The target is a thioesterase domain-containing protein from Streptococcus.

Target sequence: MSDNHLHEIRVFENFDMVSFEKGHVIVTTEVVDKSLNYYGFAHGGYIFTLCDQISGLVSISTGFDAVTLQSSINYLKSGKLGDTLLIDGRCVHDGRTTKVVDVTVTNQLKQEVAKATFTMFVTGKRKDD

Starting binder, a nanobody numbered sequentially along its chain: QVQLQESGGGLVQAGGSLRLSCAASGGKLRFFLMAWFRQAPGKAREFAAGINTLRRTIDYEDSVKGRFTISRDNAKNTMYLQMNSLKPEDTAVYYCAAGWGLFYGILSDESSYKYWGKGTQVTVSS

Predicted starting complex, target first:
Amino acid sequence: MSDNHLHEIRVFENFDMVSFEKGHVIVTTEVVDKSLNYYGFAHGGYIFTLCDQISGLVSISTGFDAVTLQSSINYLKSGKLGDTLLIDGRCVHDGRTTKVVDVTVTNQLKQEVAKATFTMFVTGKRKDD
Amino acid sequence: QVQLQESGGGLVQAGGSLRLSCAASGGKLRFFLMAWFRQAPGKAREFAAGINTLRRTIDYEDSVKGRFTISRDNAKNTMYLQMNSLKPEDTAVYYCAAGWGLFYGILSDESSYKYWGKGTQVTVSS
Repeated sequence: MSDNHLHEIRVFENFDMVSFEKGHVIVTTEVVDKSLNYYGFAHGGYIFTLCDQISGLVSISTGFDAVTLQSSINYLKSGKLGDTLLIDGRCVHDGRTTKVVDVTVTNQLKQEVAKATFTMFVTGKRKDD
Repeated sequence: QVQLQESGGGLVQAGGSLRLSCAASGGKLRFFLMAWFRQAPGKAREFAAGINTLRRTIDYEDSVKGRFTISRDNAKNTMYLQMNSLKPEDTAVYYCAAGWGLFYGILSDESSYKYWGKGTQVTVSS
């Protein structure tokens, strides 16, 4: 079979919620084969997607829908197949128009894999679901 | 430990209605994916209806569209299935299921759900 096709990267298929509190969301996931880059490490886009999704959940935990306005991420250590990543998102600015969420990704040895900051733009207040 | 409790099953004549309830308890965690699955005698368990509260999406299996309505009361931490115009082929054990759901969770996939109730029997007589 040809290897010319774009590689699909899957995220959150083995997601576990550790904590879901106002302004603070913690989840874990395991790095799987479908999340690796060419070199066999967790793809940078995979790590970013974990952080972006958690930033959305943090916004929801404060009672608001929001979309990502801006973000930055630093990749500090490679994620490896079978690593358990802990993604810790904290709202550090809870404004009416914007929310700022800091996200830290650590592995099972408590080493920092990535750190990110997301500015979220509020699109509405969540009603009772 | 998270627990799900179904109620509202029973015997009803064809054309009738029932309302199933699924109350969730245990822990402080919230569920974003909730669904009803059903299993008729001698058949595989199948998806009936589901709700993703993060994405505000609802999905129904084709055979129940227009007759079943899923809803949720967050204050009571309870999901409901209103079943109208019931048919004998709706006879099954109905299970409620819950999971944390990701933005990309698939409502009709049993693997999306971590917690399951024991089921409630619905019997529709002709």

All structures and binding outcomes described here are computed predictions, not measurements.

## Trial 1: positions 30, 32 and 56

Once arginine 30 to leucine, phenylalanine 32 to proline and arginine 56 to lysine are introduced, the nanobody is predicted to bind more weakly than the starting design.

No reliable pose emerges. Originally, Arg56 in CDR2 forms a salt bridge with target Asp65 and rests against the like-charged Arg126. In CDR1, Arg30 only grazes target Phe20, and Phe32 has no lasting contact. Proline may distort that loop, but the effects of the swaps cannot be separated.

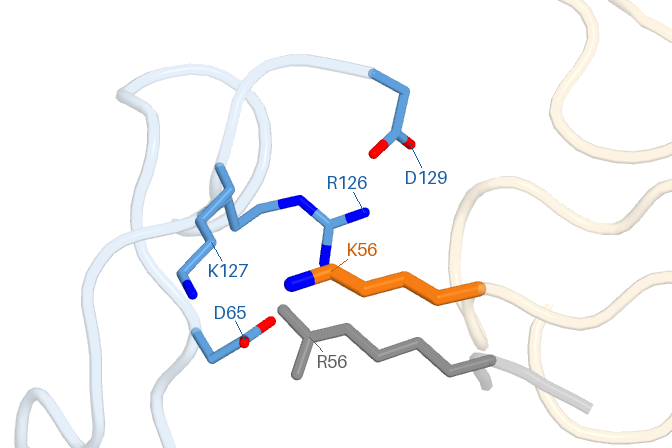
Arginine 56 to lysine with target Asp65, Arg126, Lys127 and Asp129, showing the old side chain in gray, the new in orange and target residues in blue. Throughout, dashed lines are the polar contacts of just the one model drawn; only those that persist from model to model count as bonds in the text.

## Trial 2: positions 29, 32 and 102

Carrying leucine 29 to methionine, phenylalanine 32 to isoleucine and leucine 102 to glycine, the binder is expected to underperform the best design so far, still the starting one.

The variant cannot be placed with confidence. Of the original residues, only Leu102 in CDR3 holds a steady contact, lying against target Phe12 and Phe15. Glycine has no side chain to cover those rings and makes the loop more flexible, either of which could contribute.

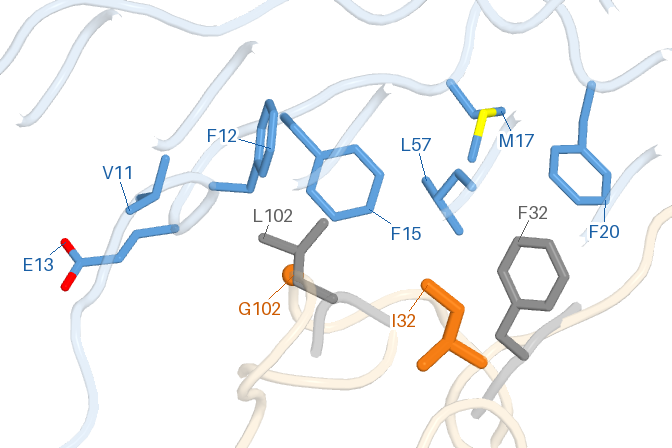
Leucine 102 to glycine and phenylalanine 32 to isoleucine, with target Phe12, Phe15, Met17 and Phe20.

## Trial 3: positions 32 and 104

With phenylalanine 32 to valine and tyrosine 104 to glutamate, predicted affinity falls below that of the best design so far.

Binder Tyr104 ordinarily leans on target Val11. Glutamate offers that nonpolar side chain a charge in place of a ring, probably a poor exchange. The pose is uncertain, however, and the smaller residue at 32 may matter too.

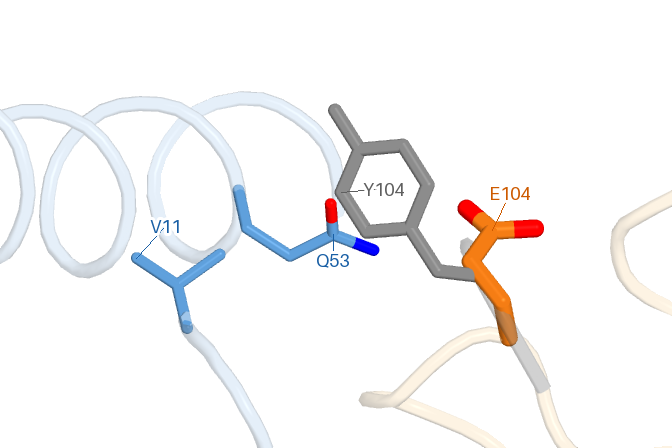
Tyrosine 104 to glutamate, with target Val11 and Gln53.

## Trial 4: positions 29, 100 and 106

After leucine 29 to isoleucine, tryptophan 100 to tyrosine and isoleucine 106 to serine, the nanobody becomes a weaker binder in the prediction.

In the starting design, Trp100 of CDR3 packs against target Met17, while Leu29 and Ile106 make no sustained contact. Tyrosine's smaller ring may cover the methionine less well, or serine may deprive the loop of internal support. Without a dependable pose, both remain conjecture.

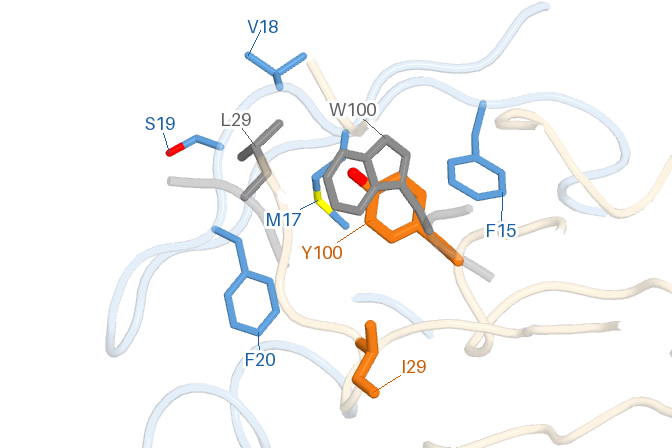
Tryptophan 100 to tyrosine and leucine 29 to isoleucine, with target Phe15, Met17, Val18 and Phe20.

## Trial 5: positions 54 and 102

The binder bearing leucine 54 to valine and leucine 102 to arginine is predicted to bind less well than the best design so far.

Both swaps alter hydrophobic contacts, and no convincing complex results. Binder Leu54 sits against target Leu57 and Ile60, which the shorter valine may struggle to reach. Arginine at 102 would bring a charge to the nonpolar patch of target Phe12 and Phe15.

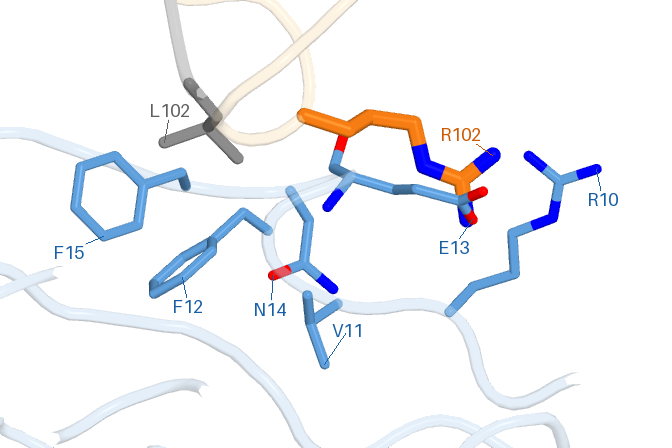
Leucine 102 to arginine, laid onto the earlier design's pose, with target residues Arg10 through Phe15.

## Trial 6: positions 32 and 102

For phenylalanine 32 to tryptophan together with leucine 102 to serine, computed affinity is lower than for the best design so far.

The binder again finds no clear placement. Small, polar serine is unlikely to replace leucine's packing against target Phe12 and Phe15. Tryptophan keeps position 32 aromatic but adds bulk, so either swap could be responsible.

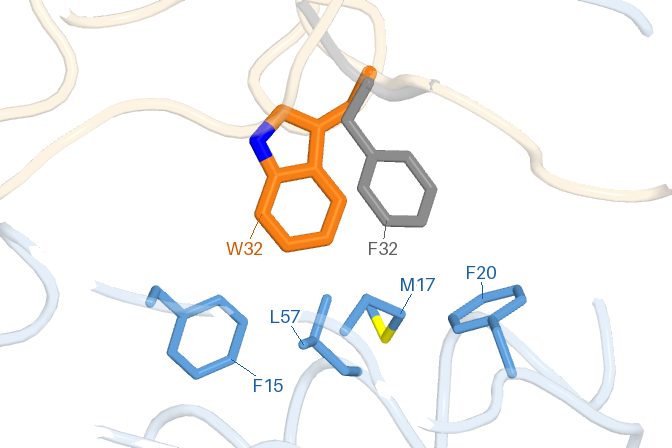
Phenylalanine 32 to tryptophan, laid onto the earlier design's pose, with target Phe15, Met17, Phe20 and Leu57.

## Trial 7: positions 33 and 52

Once leucine 33 to isoleucine and asparagine 52 to aspartate are introduced, the modelled binding weakens.

Neither original residue touches the target consistently, and the variant has no trustworthy pose, so contacts do not explain the loss. An effect on the shapes of CDR1 and CDR2 is possible.

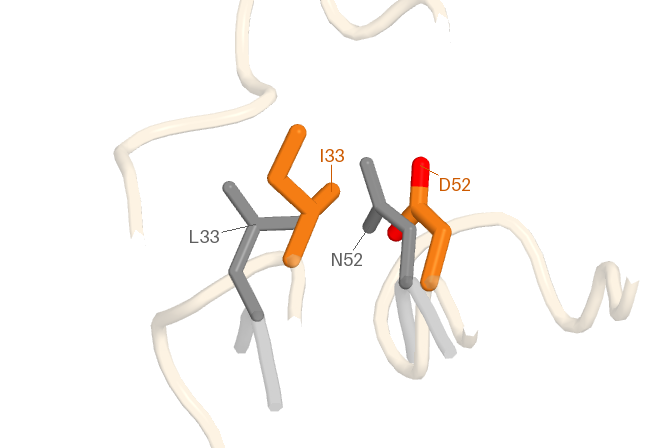
Leucine 33 to isoleucine and asparagine 52 to aspartate, with no target residue near enough to draw.

## Trial 8: position 32

With phenylalanine 32 to arginine alone, the binder is predicted to fall short of the best design so far.

This swap is enough to leave the pose unresolved, although Phe32 has no steady partner in the starting complex. Every variant that replaces it has fared worse, suggesting that the ring supports the loops or suits the nearby target surface. This also cautions against blaming the accompanying swaps in trials 1, 2, 3 and 6.

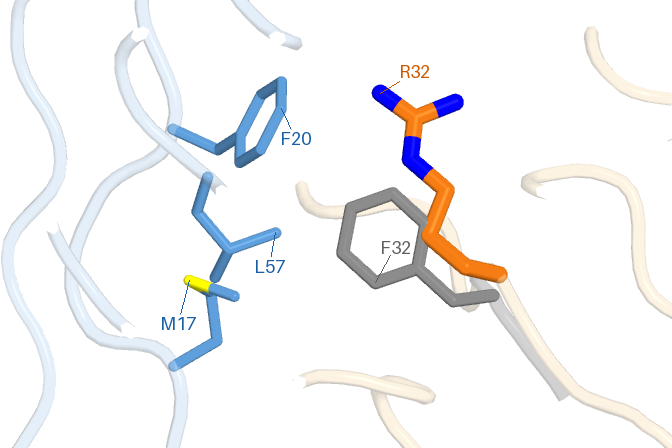
Phenylalanine 32 to arginine, with target Met17, Phe20 and Leu57.

## Trial 9: position 102

With leucine 102 to methionine, predicted affinity rises above that of the best design so far.

Where leucine touches target Phe12 and Phe15, methionine keeps Phe15 and reaches Leu57. Binder Phe103 takes over the contact with Phe12, and binder Phe32 now meets target Leu57. Unlike glycine, arginine or serine, methionine preserves a substantial hydrophobic side chain here, and it appears to let its neighbors settle against the target. Met102 is carried forward.

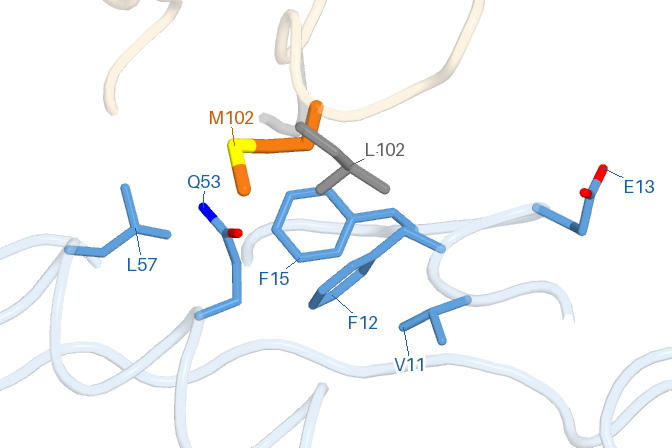
Leucine 102 to methionine, with target Phe12, Phe15, Gln53 and Leu57.

## Trial 10: positions 29, 56 and 102

After leucine 29 to tyrosine, arginine 56 to lysine and methionine 102 to isoleucine, the nanobody is predicted to be a tighter binder than the best design so far.

Binder Leu29 has by now come to lie on target Met17 and Val18. Tyrosine extends along Met17, Ser19 and Phe20 and hydrogen-bonds to Glu21, using both its ring and its polar tip. Ile102 keeps methionine's packing on target Phe15 and Leu57 and adds backbone hydrogen bonds to Glu13 and Gln53. The backbones of binder Gly101 and Phe103 also engage Glu13. Isoleucine's branching near the main chain may favor this loop shape.

Lys56 gives up the salt bridge to target Asp65 but escapes the like charge of Arg126, and only brushes Lys127 and Asp128. Evidently lysine can be tolerated here, despite trial 1. The backbone bond to target Arg126 passes from binder Thr53 to Leu54, while binder Trp100 loses target Phe15 and Phe103 loses Phe12. All three swaps are kept, with no way to apportion credit.

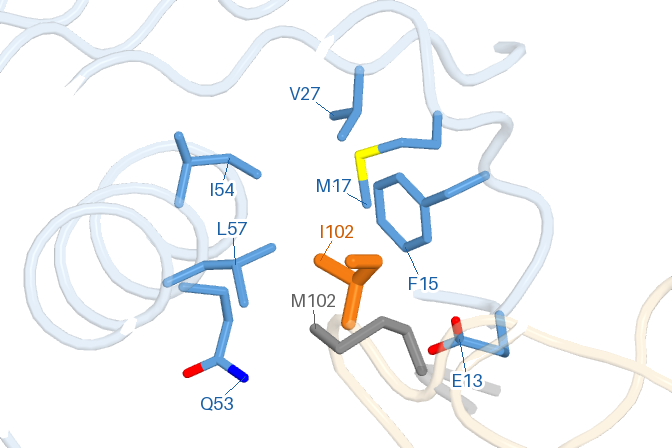
Methionine 102 to isoleucine, with target Glu13, Phe15, Gln53, Ile54 and Leu57.

## Trial 11: positions 29 and 112

Carrying tyrosine 29 to leucine and serine 112 to asparagine, the binder is expected to underperform the best design so far by a wide margin.

Leu29 returns to target Met17 and Val18, surrendering Ser19, Phe20 and the hydrogen bond to Glu21. Asn112 loses serine's faint contact with target Glu13. The pose shifts: binder Lys28 and Arg30 reach target Glu21 and Phe20, but Gly101 and Ile102 lose their backbone bonds to the target. Tyr29 may therefore help hold CDR3 in register, though the second swap prevents a clean test.

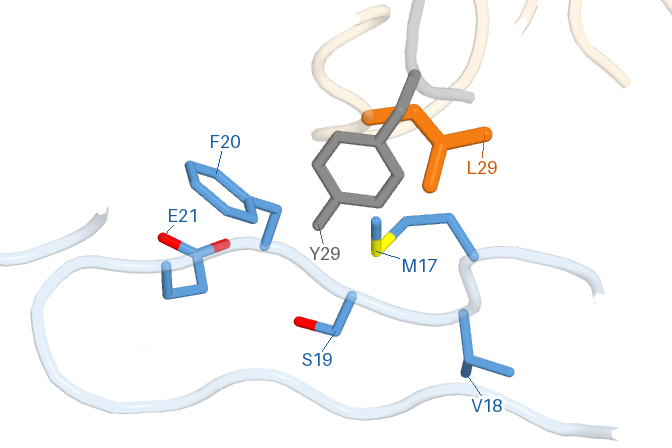
Tyrosine 29 to leucine, with target residues Met17 through Glu21.

## Trial 12: positions 101, 114 and 115

With glycine 101 to leucine, lysine 114 to leucine and tyrosine 115 to asparagine, computed affinity drops far below that of the best design so far.

No credible pose remains. Before the swaps, binder Lys114 forms a salt bridge with target Asp16, lies against Asn14 and hydrogen-bonds to its backbone. Binder Tyr115 also hydrogen-bonds to Asp16. Leucine cannot supply lysine's charge, and asparagine lacks tyrosine's reach. A side chain at 101 might also crowd the backbone's approach to target Glu13.

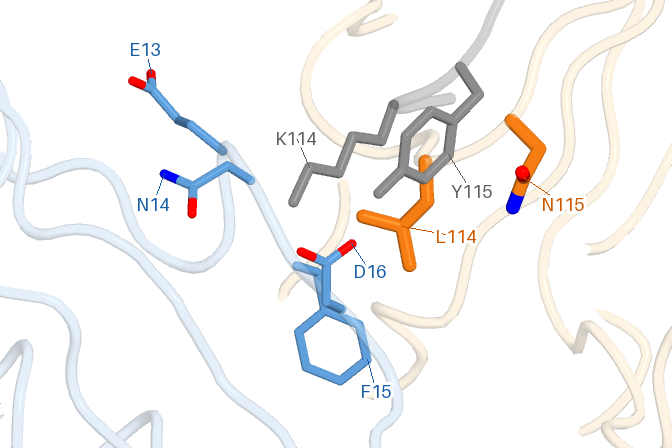
Lysine 114 to leucine and tyrosine 115 to asparagine, with target Glu13, Asn14, Phe15 and Asp16.

## Trial 13: positions 103 and 111

Once phenylalanine 103 to isoleucine and serine 111 to isoleucine are introduced, the nanobody becomes a tighter binder in the prediction.

Ile103 retains the packing on target Val11 and Gln53 and the backbone bond to Glu13, while trading Thr49 for Phe15. Binder Ile102 now reaches target Ile54, and binder Arg55 forms a salt bridge with Asp65, albeit close to the positive Arg126. Position 111 only skims target Glu13, before and after. A snugger fit of the compact Ile103 is a plausible explanation, but it is not tested alone. Both swaps are carried forward.

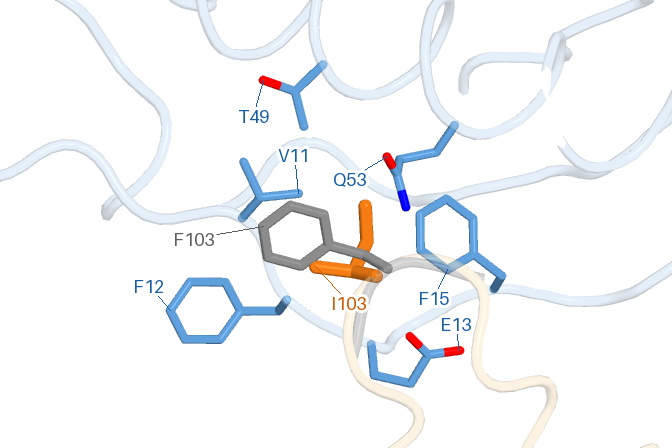
Phenylalanine 103 to isoleucine, with target Val11, Glu13, Phe15, Thr49 and Gln53.

## Trial 14: position 115

The binder bearing tyrosine 115 to arginine is predicted to bind far less well than the best design so far.

Tyrosine hydrogen-bonds to target Asp16, and arginine might seem a natural partner for that acid, yet it makes no stable contact. The damage extends to CDR1, where Tyr29 loses target Phe20 and Glu21, and Phe32 loses Met17. New bonds from binder Lys28 and Thr53 do not compensate. The precise placement of tyrosine's hydroxyl seems to matter more than an opposite charge.

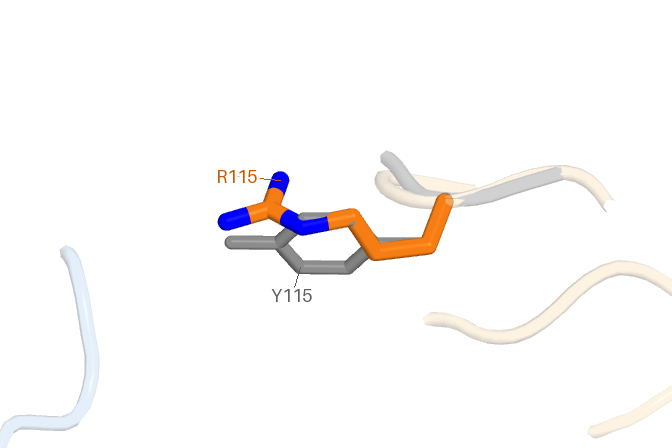
Tyrosine 115 to arginine, with the old binder laid onto the new pose and no target residue near enough to draw.

## Trial 15: positions 54 and 114

For leucine 54 to tyrosine together with lysine 114 to tyrosine, predicted affinity is greatly diminished relative to the best design so far.

The complex is no longer well defined. Binder Leu54 packs against target Ile60 and bonds through its backbone to Arg126, in a space that may not suit a larger ring. Tyrosine at 114, like leucine before it, cannot form the salt bridge with target Asp16. Either change could account for the result.

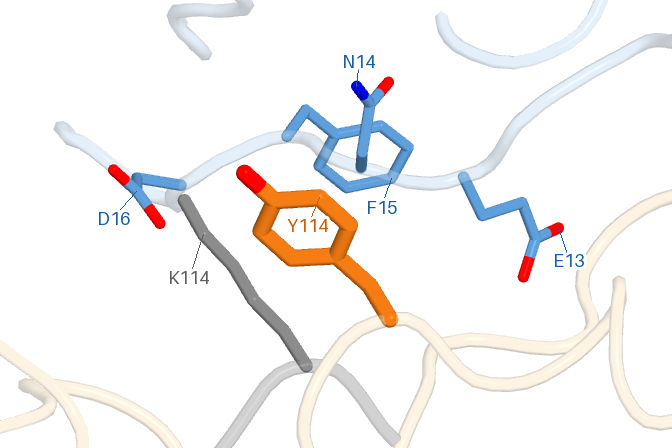
Lysine 114 to tyrosine, with target Glu13, Asn14, Phe15 and Asp16.

## The resulting design

The best design overall comes from trial 13. It differs from the start by Tyr29, Lys56, Ile102, Ile103 and Ile111, has a confidently modelled interface and is predicted to bind far better.

Final sequence: QVQLQESGGGLVQAGGSLRLSCAASGGKYRFFLMAWFRQAPGKAREFAAGINTLRKTIDYEDSVKGRFTISRDNAKNTMYLQMNSLKPEDTAVYYCAAGWGIIYGILSDEISYKYWGKGTQVTVSS

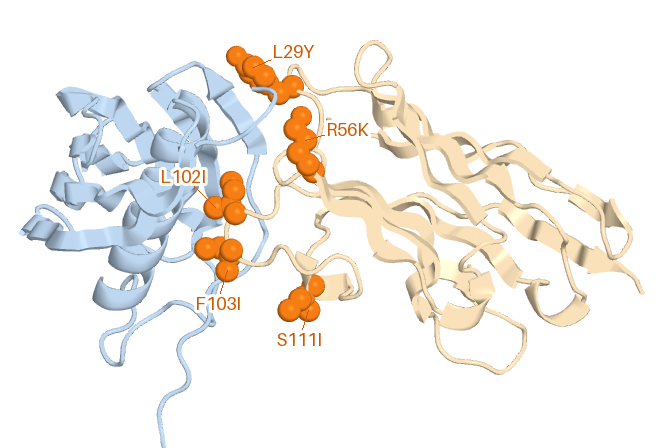
The whole final complex, with the target in pale blue, the binder in pale orange and side chains that differ from the start as orange spheres.

## What this target wants

The predictions favor a CDR3 that combines nonpolar packing with backbone hydrogen bonds. Binder residues 101 to 104 present their backbone to target Glu13. Isoleucines at 102 and 103 cover target Phe15 and, between them, Val11, Val27, Gln53 and Ile54. Alongside, binder Tyr29, Phe32 and Trp100 gather around target Met17, with the tyrosine extending to Glu21.

Polar partners complete the modelled interface. Target Asp16 takes a positive charge from binder Lys114 and a hydrogen bond from Tyr115. In CDR2, Leu54 packs against target Ile60, while Arg55 and Lys56 pair with target Asp65 and Asp129.

The clearest swaps to avoid are arginine at 32 or 115, each unfavorable on its own. Combined swaps also argue, less directly, against other replacements for Phe32, tiny or polar residues at 102, shortening Tyr29, replacing Leu54 and removing the charge at 114.